# Tuning a minibinder against a peptide chain release factor-like protein

The target is a peptide chain release factor-like protein from Planctomycetota, possibly a single domain of it.

Target sequence: MSTDRNNFITQPDRKLLAECAVETYRASGPGGQHRNKTESAVRLTHRPTGVVVTAAERRSQHENRRRAVERLRRAIALEVRLPVPPGAPPAGVLAAALADPAWPRISRRSPAHLVVAAHVLDHLEAACGRVSDAASRLGCSTASLVKFLSLDADLWQAAGLIRRRFGEKPLR

The starting design is a 76-residue minibinder: MSEEEKEQKKQLEENLKELKEFLKEAEENGNEGMAELFKLIIEGIEENIDEFIKKGVGVKIIDDEDGEDFLKELFR

Every structure here, like every gain, loss or neutral result, is a computational estimate rather than a measurement.

The binder has three helices and one strand. The strand pairs with the target's, the backbone of binder Lys60 and Ile62 hydrogen-bonding to target Val22, Thr24 and Arg26. Helix 2 lays Met34, Leu37, Phe38, Leu40 and Ile41 across a nonpolar patch that includes target Leu17, Val22, Val42 and Ala55, while its Glu36 and Glu47 form salt bridges with target Arg67 and Arg14. Binder Phe22 in helix 1 and Phe70 in helix 3 both rest against target Tyr25.

## Step 1: Positions 21, 60, 62 and 63

The binder takes tyrosine in place of Glu21, arginine in place of Lys60, lysine in place of Ile62 and asparagine in place of Asp63. Predicted affinity falls.

Arg60 preserves its backbone pairing, but Lys62 loses the hydrogen bond to target Arg26. Lysine favors a strand less than isoleucine does, which may loosen the pairing, though the other mutations could contribute. The starting sequence remains the working design.

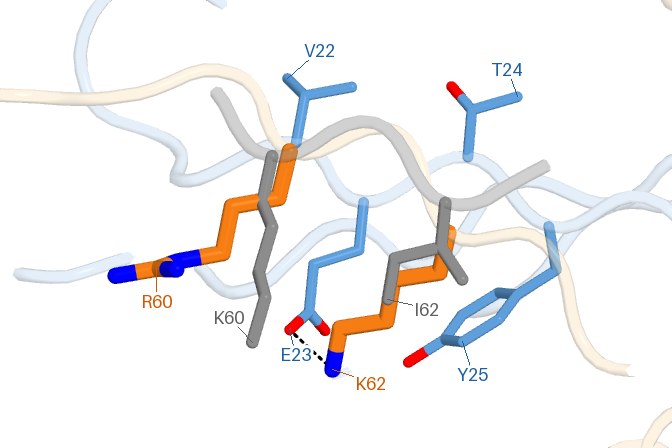
Lysine in place of Ile62 and arginine in place of Lys60, with old side chains gray, new ones orange and target Val22 through Tyr25 blue. The close-ups each come from a single predicted structure, whose polar contacts are dashed; only those that persist from model to model count as bonds in the text.

## Step 2: Position 22

With methionine in place of Phe22, predicted binding is essentially unchanged.

Methionine still meets target Thr24 and Arg26 but gives up Tyr25 and Ser40. New polar contacts, from binder Glu21 to target Arg26 and binder Glu25 to target Thr38, may compensate. The mutation is not kept.

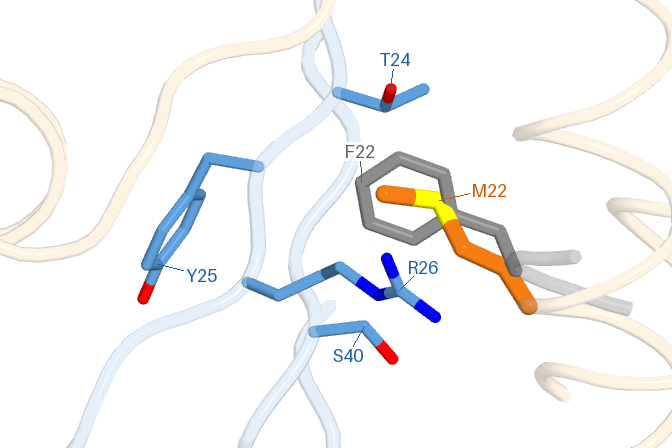
Methionine in place of Phe22, beside target Thr24, Tyr25, Arg26 and Ser40.

## Step 3: Positions 33, 68 and 71

Glutamine in place of Gly33, methionine in place of Glu68 and isoleucine in place of Leu71 are together computed to be favorable.

Where glycine had no lasting contact, Gln33 hydrogen-bonds to the backbone of target Arg65. Leu71 only grazed the target, whereas Ile71 sits against target Glu39 and Ser40. Met68 stays peripheral. Either new attachment could explain the gain, and all three mutations enter the working design.

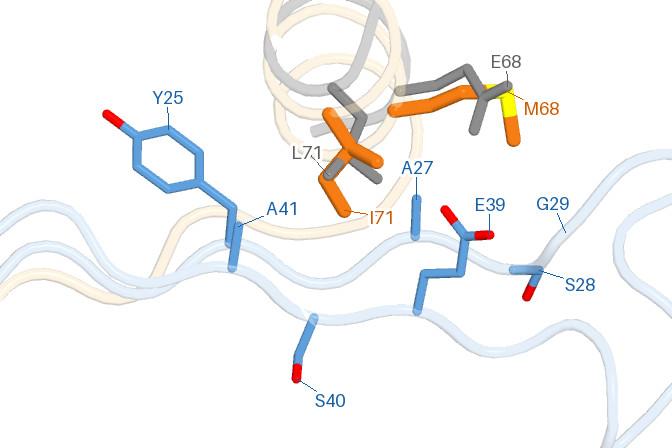
Isoleucine in place of Leu71 and methionine in place of Glu68, near target Ala27, Glu39 and Ser40.

## Step 4: Position 31

Serine in place of Asn31 comes out about level in the prediction.

Both side chains lie against target Glu57, and serine adds a hydrogen bond to it. Such a bond may be worth little where water competes for the same partners. The working design stays as it is.

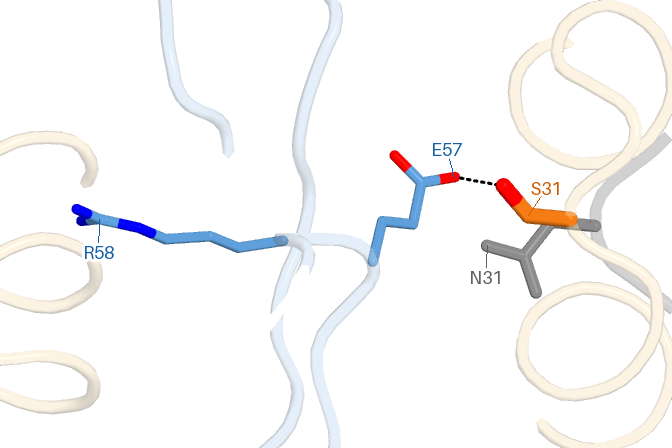
Serine in place of Asn31, with target Glu57 and Arg58.

## Step 5: Position 43

Alanine in place of Glu43 leaves predicted affinity about the same.

Alanine still touches target Arg14 but cannot form the glutamate's salt bridge. That bridge seems dispensable, perhaps because binder Glu47 can engage the same arginine. Glu43 is retained.

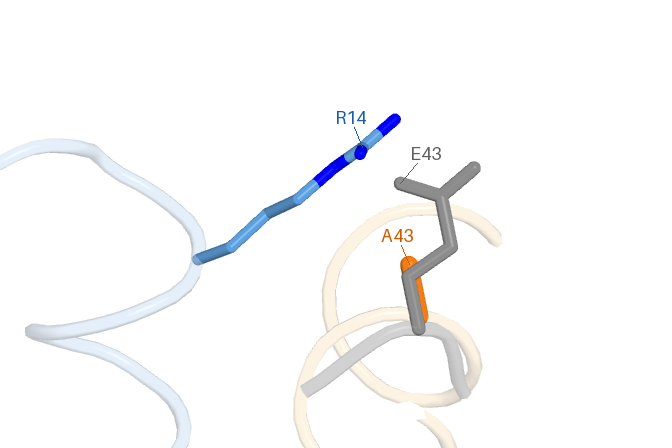
Alanine in place of Glu43, next to target Arg14.

## Step 6: Positions 38, 43, 44 and 60

This step puts isoleucine in place of Phe38, aspartate in place of Glu43, proline in place of Gly44 and valine in place of Lys60. Predicted binding is sharply reduced.

The variant cannot be placed reliably, so its contacts are unknown. Proline within helix 2 is a plausible cause, since it interrupts helical hydrogen bonding. Removing the Phe38 ring from target Val42 may also matter. Nothing is carried forward.

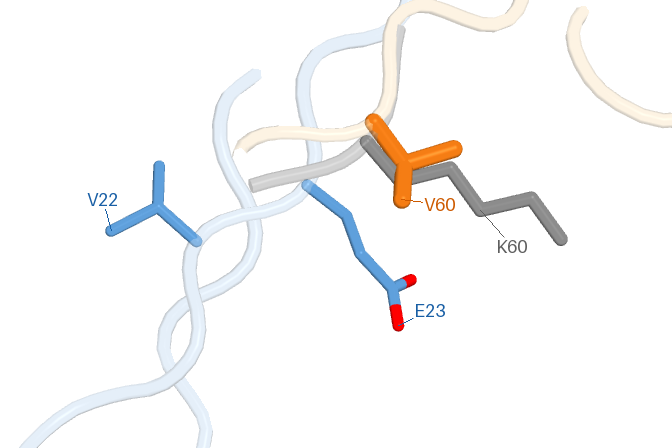
Valine in place of Lys60, alongside target Val22 and Glu23.

## Step 7: Positions 31, 63, 64 and 70

The mutations are serine in place of Asn31, glutamate in place of Asp63, glycine in place of Asp64 and threonine in place of Phe70. Predicted affinity rises.

The binder shifts and its strand changes register: position 64 pairs with target Thr24 instead of Arg26, and Ile62 with target Val22 and Thr24. Thr70 keeps contact with target Tyr25 but releases Ala41 and Arg43. Binder Glu32 and Gln33 gain backbone hydrogen bonds to target Glu57, while Phe22 leaves target Tyr25 and Arg26.

A smaller residue at 70 and a flexible glycine may permit this new seating, but neither is tested alone. All four mutations join the working design.

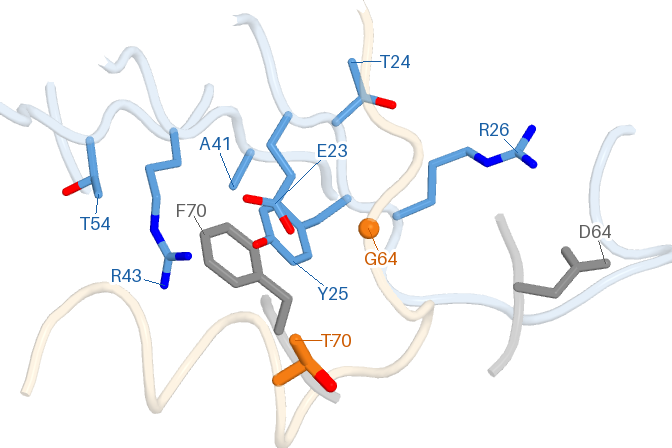
Threonine in place of Phe70 and glycine in place of Asp64, near target Thr24, Tyr25, Arg26 and Arg43.

## Step 8: Positions 25, 62 and 70

With leucine in place of Glu25, valine in place of Ile62 and isoleucine in place of Thr70, the design comes out far behind in the prediction.

No dependable complex emerges. Leucine cannot reproduce the salt bridge to target Arg26, and the other mutations alter side chains resting on target Glu23 and Tyr25. Their effects cannot be separated, and all are dropped.

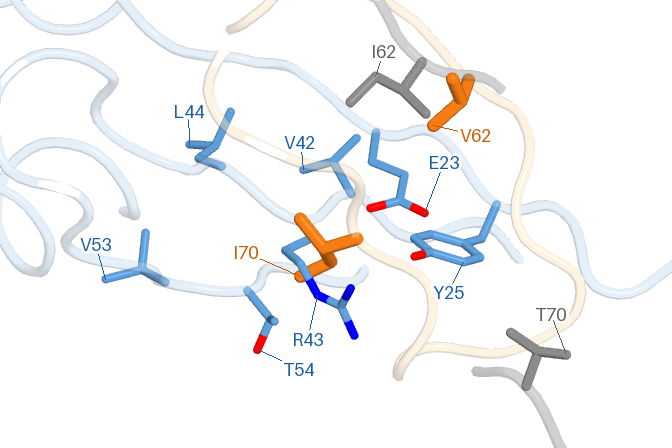
Valine in place of Ile62 and isoleucine in place of Thr70, overlaid on the earlier pose near target Glu23 and Tyr25.

## Step 9: Positions 29, 33, 34 and 67

Serine in place of Asn29, lysine in place of Gln33, glutamate in place of Met34 and aspartate in place of Gly67 are predicted to destabilize the complex greatly.

The new arrangement is uncertain. Met34 had nestled against target Val42, Ala55, Ala56 and Glu57, where a carboxylate would probably face nonpolar surface and a like charge. Replacing Gly67 may also disturb its backbone bonds to target Arg26 and Ala27. The working design stands.

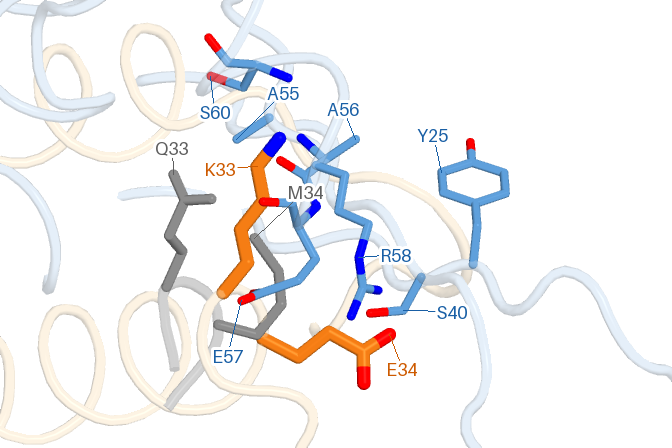
Glutamate in place of Met34 and lysine in place of Gln33, overlaid on the earlier pose by target Ala55, Ala56 and Glu57.

## Step 10: Positions 34, 37 and 43

Next come alanine in place of Met34, glutamine in place of Leu37 and arginine in place of Glu43. Predicted affinity falls steeply.

Without a trustworthy pose, only the old contacts offer clues. Alanine would leave much of methionine's space empty, glutamine would bring a polar amide to target Leu17, Val42 and Leu44, and arginine could repel target Arg14. None is adopted.

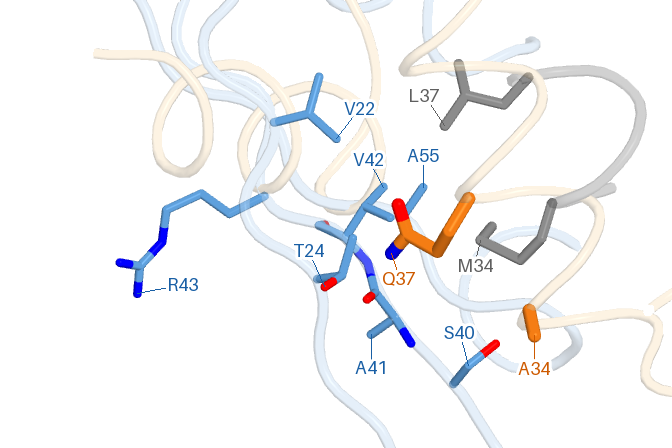
Alanine in place of Met34 and glutamine in place of Leu37, superposed on the earlier pose near target Ala41, Val42 and Ala55.

## Step 11: Positions 37, 51 and 52

Combining tyrosine in place of Leu37, arginine in place of Glu51 and tyrosine in place of Phe52 is computed to be highly unfavorable.

The binding geometry is unresolved. Tyrosine may crowd leucine's nonpolar site, arginine reverses the charge that paired with target Lys15, and Tyr52 adds a hydroxyl to a ring that touched target Lys15 and Ala18. The set is discarded.

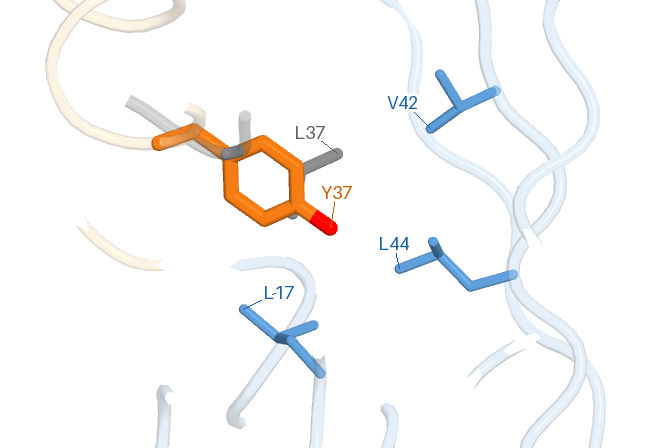
Tyrosine in place of Leu37, laid onto the earlier pose with target Leu17, Val42 and Leu44.

## Step 12: Positions 25, 36, 41 and 62

The binder receives tryptophan in place of Glu25, tyrosine in place of Glu36, glutamate in place of Ile41 and arginine in place of Ile62. Predicted binding is greatly reduced.

No pose can be trusted. Likely costs include losing the salt bridges to target Arg26 and Arg67 and putting a charge where Ile41 met target Leu17. The working design is unaltered.

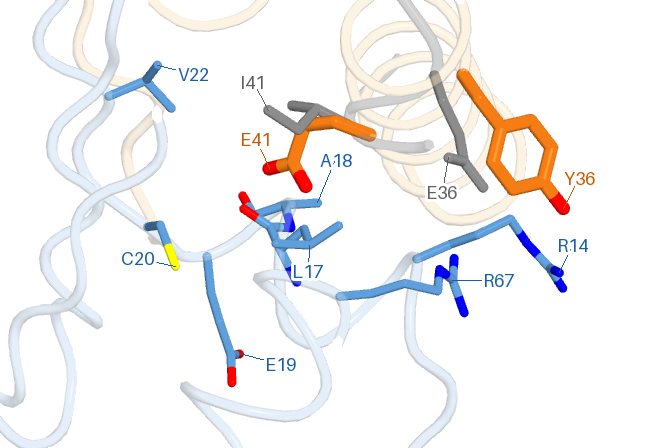
Glutamate in place of Ile41 and tyrosine in place of Glu36, overlaid on the earlier pose near target Leu17 and Arg67.

## Step 13: Position 74

Isoleucine in place of Leu74 is predicted to destabilize the complex.

Leucine lay against target Tyr25, whereas isoleucine merely brushes target Arg43 and Thr54. The binder moves, and although Phe22 regains contacts, Glu32 and Gln33 lose their bonds to target Glu57. Branching closer to the backbone appears to fit this site less well. Leu74 stays.

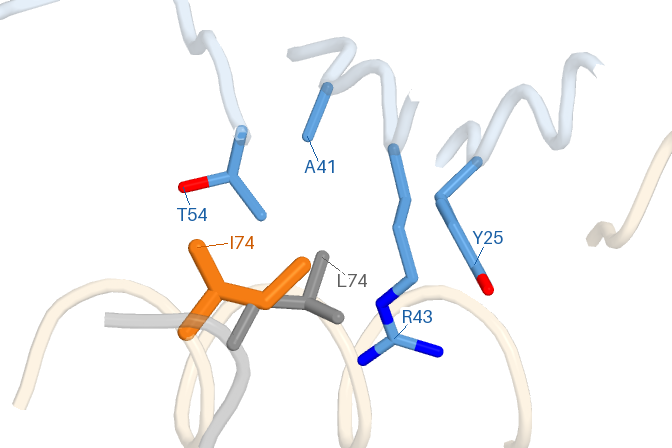
Isoleucine in place of Leu74, among target Tyr25, Ala41, Arg43 and Thr54.

## Step 14: Position 22

Methionine in place of Phe22, now on the current working design, comes out ahead in the prediction.

Phenylalanine rested on target Thr24, and methionine only skims target Thr24 and Arg26, so the contacts do not explain the gain. The contrast with step 2 may arise because the ring has less packing to lose in the shifted pose. Met22 is kept.

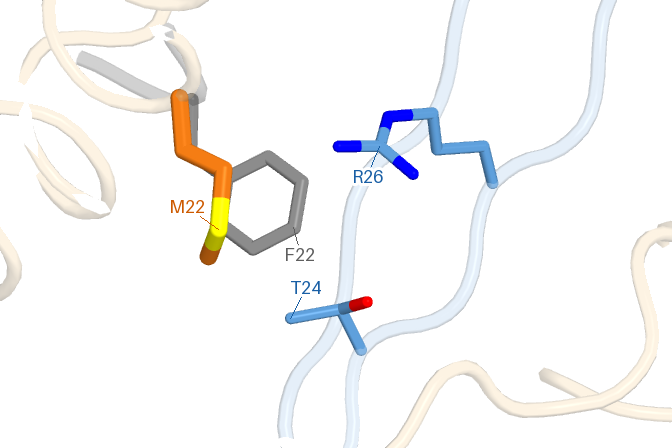
Methionine in place of Phe22, beside target Thr24 and Arg26.

## Step 15: Position 70

With tryptophan in place of Thr70, predicted affinity falls sharply.

Tryptophan keeps contact with target Tyr25 and adds Ala41, but the binder shifts, and its Glu32 and Gln33 let go of target Glu57. The bulky ring probably obstructs the seating reached in step 7. Thr70 remains.

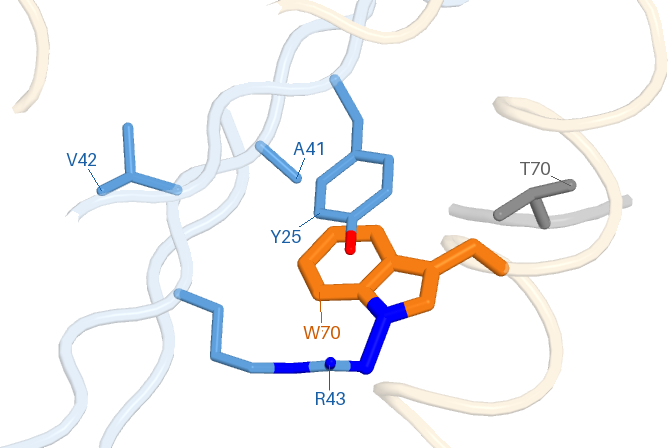
Tryptophan in place of Thr70, with target Tyr25, Ala41, Val42 and Arg43.

## The final design

The best design overall comes from step 14: MSEEEKEQKKQLEENLKELKEMLKEAEENGSEQMAELFKLIIEGIEENIDEFIKKGVGVKIIEGEDGMDTIKELFR

It carries Met22, Ser31, Gln33, Glu63, Gly64, Met68, Thr70 and Ile71. Predicted binding is greatly improved over the start, and the interface is modelled with confidence.

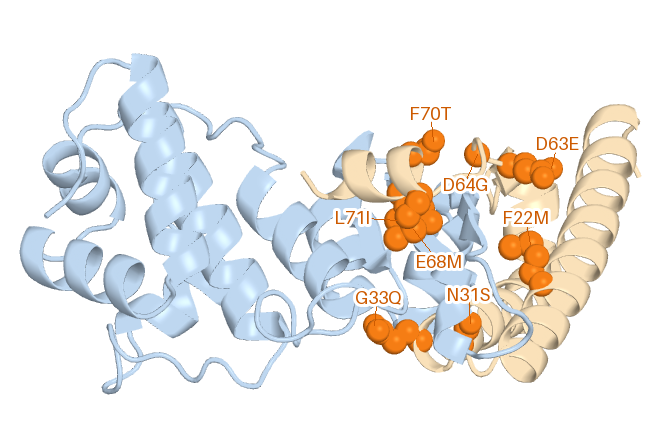
The final complex, with the target pale blue, the binder pale orange and side chains that differ from the start as orange spheres.

## What this target wants

The predictions favor a binder strand whose positions 60, 62 and 64 pair with target Cys20, Val22 and Thr24. Beside it, they favor a hydrophobic helix face of Met34, Leu37, Phe38, Leu40 and Ile41, covering the patch around target Leu17 and Val42. Binder glutamates at 25, 36, 47 and 51 complement target Arg26, Arg67, Arg14 and Lys15, respectively.

Around target Tyr25, the favored arrangement is a small residue at binder position 70, isoleucine at 71 and leucine at 74. This seating also lets the start of helix 2 hydrogen-bond to target Glu57.

The predictions directly disfavor tryptophan at 70 and isoleucine at 74. Proline in helix 2, polar or charged residues on its hydrophobic face, basic residues at 62 and removal of the glutamates at 25, 36 or 51 also look best avoided, though that evidence comes only from combined mutations.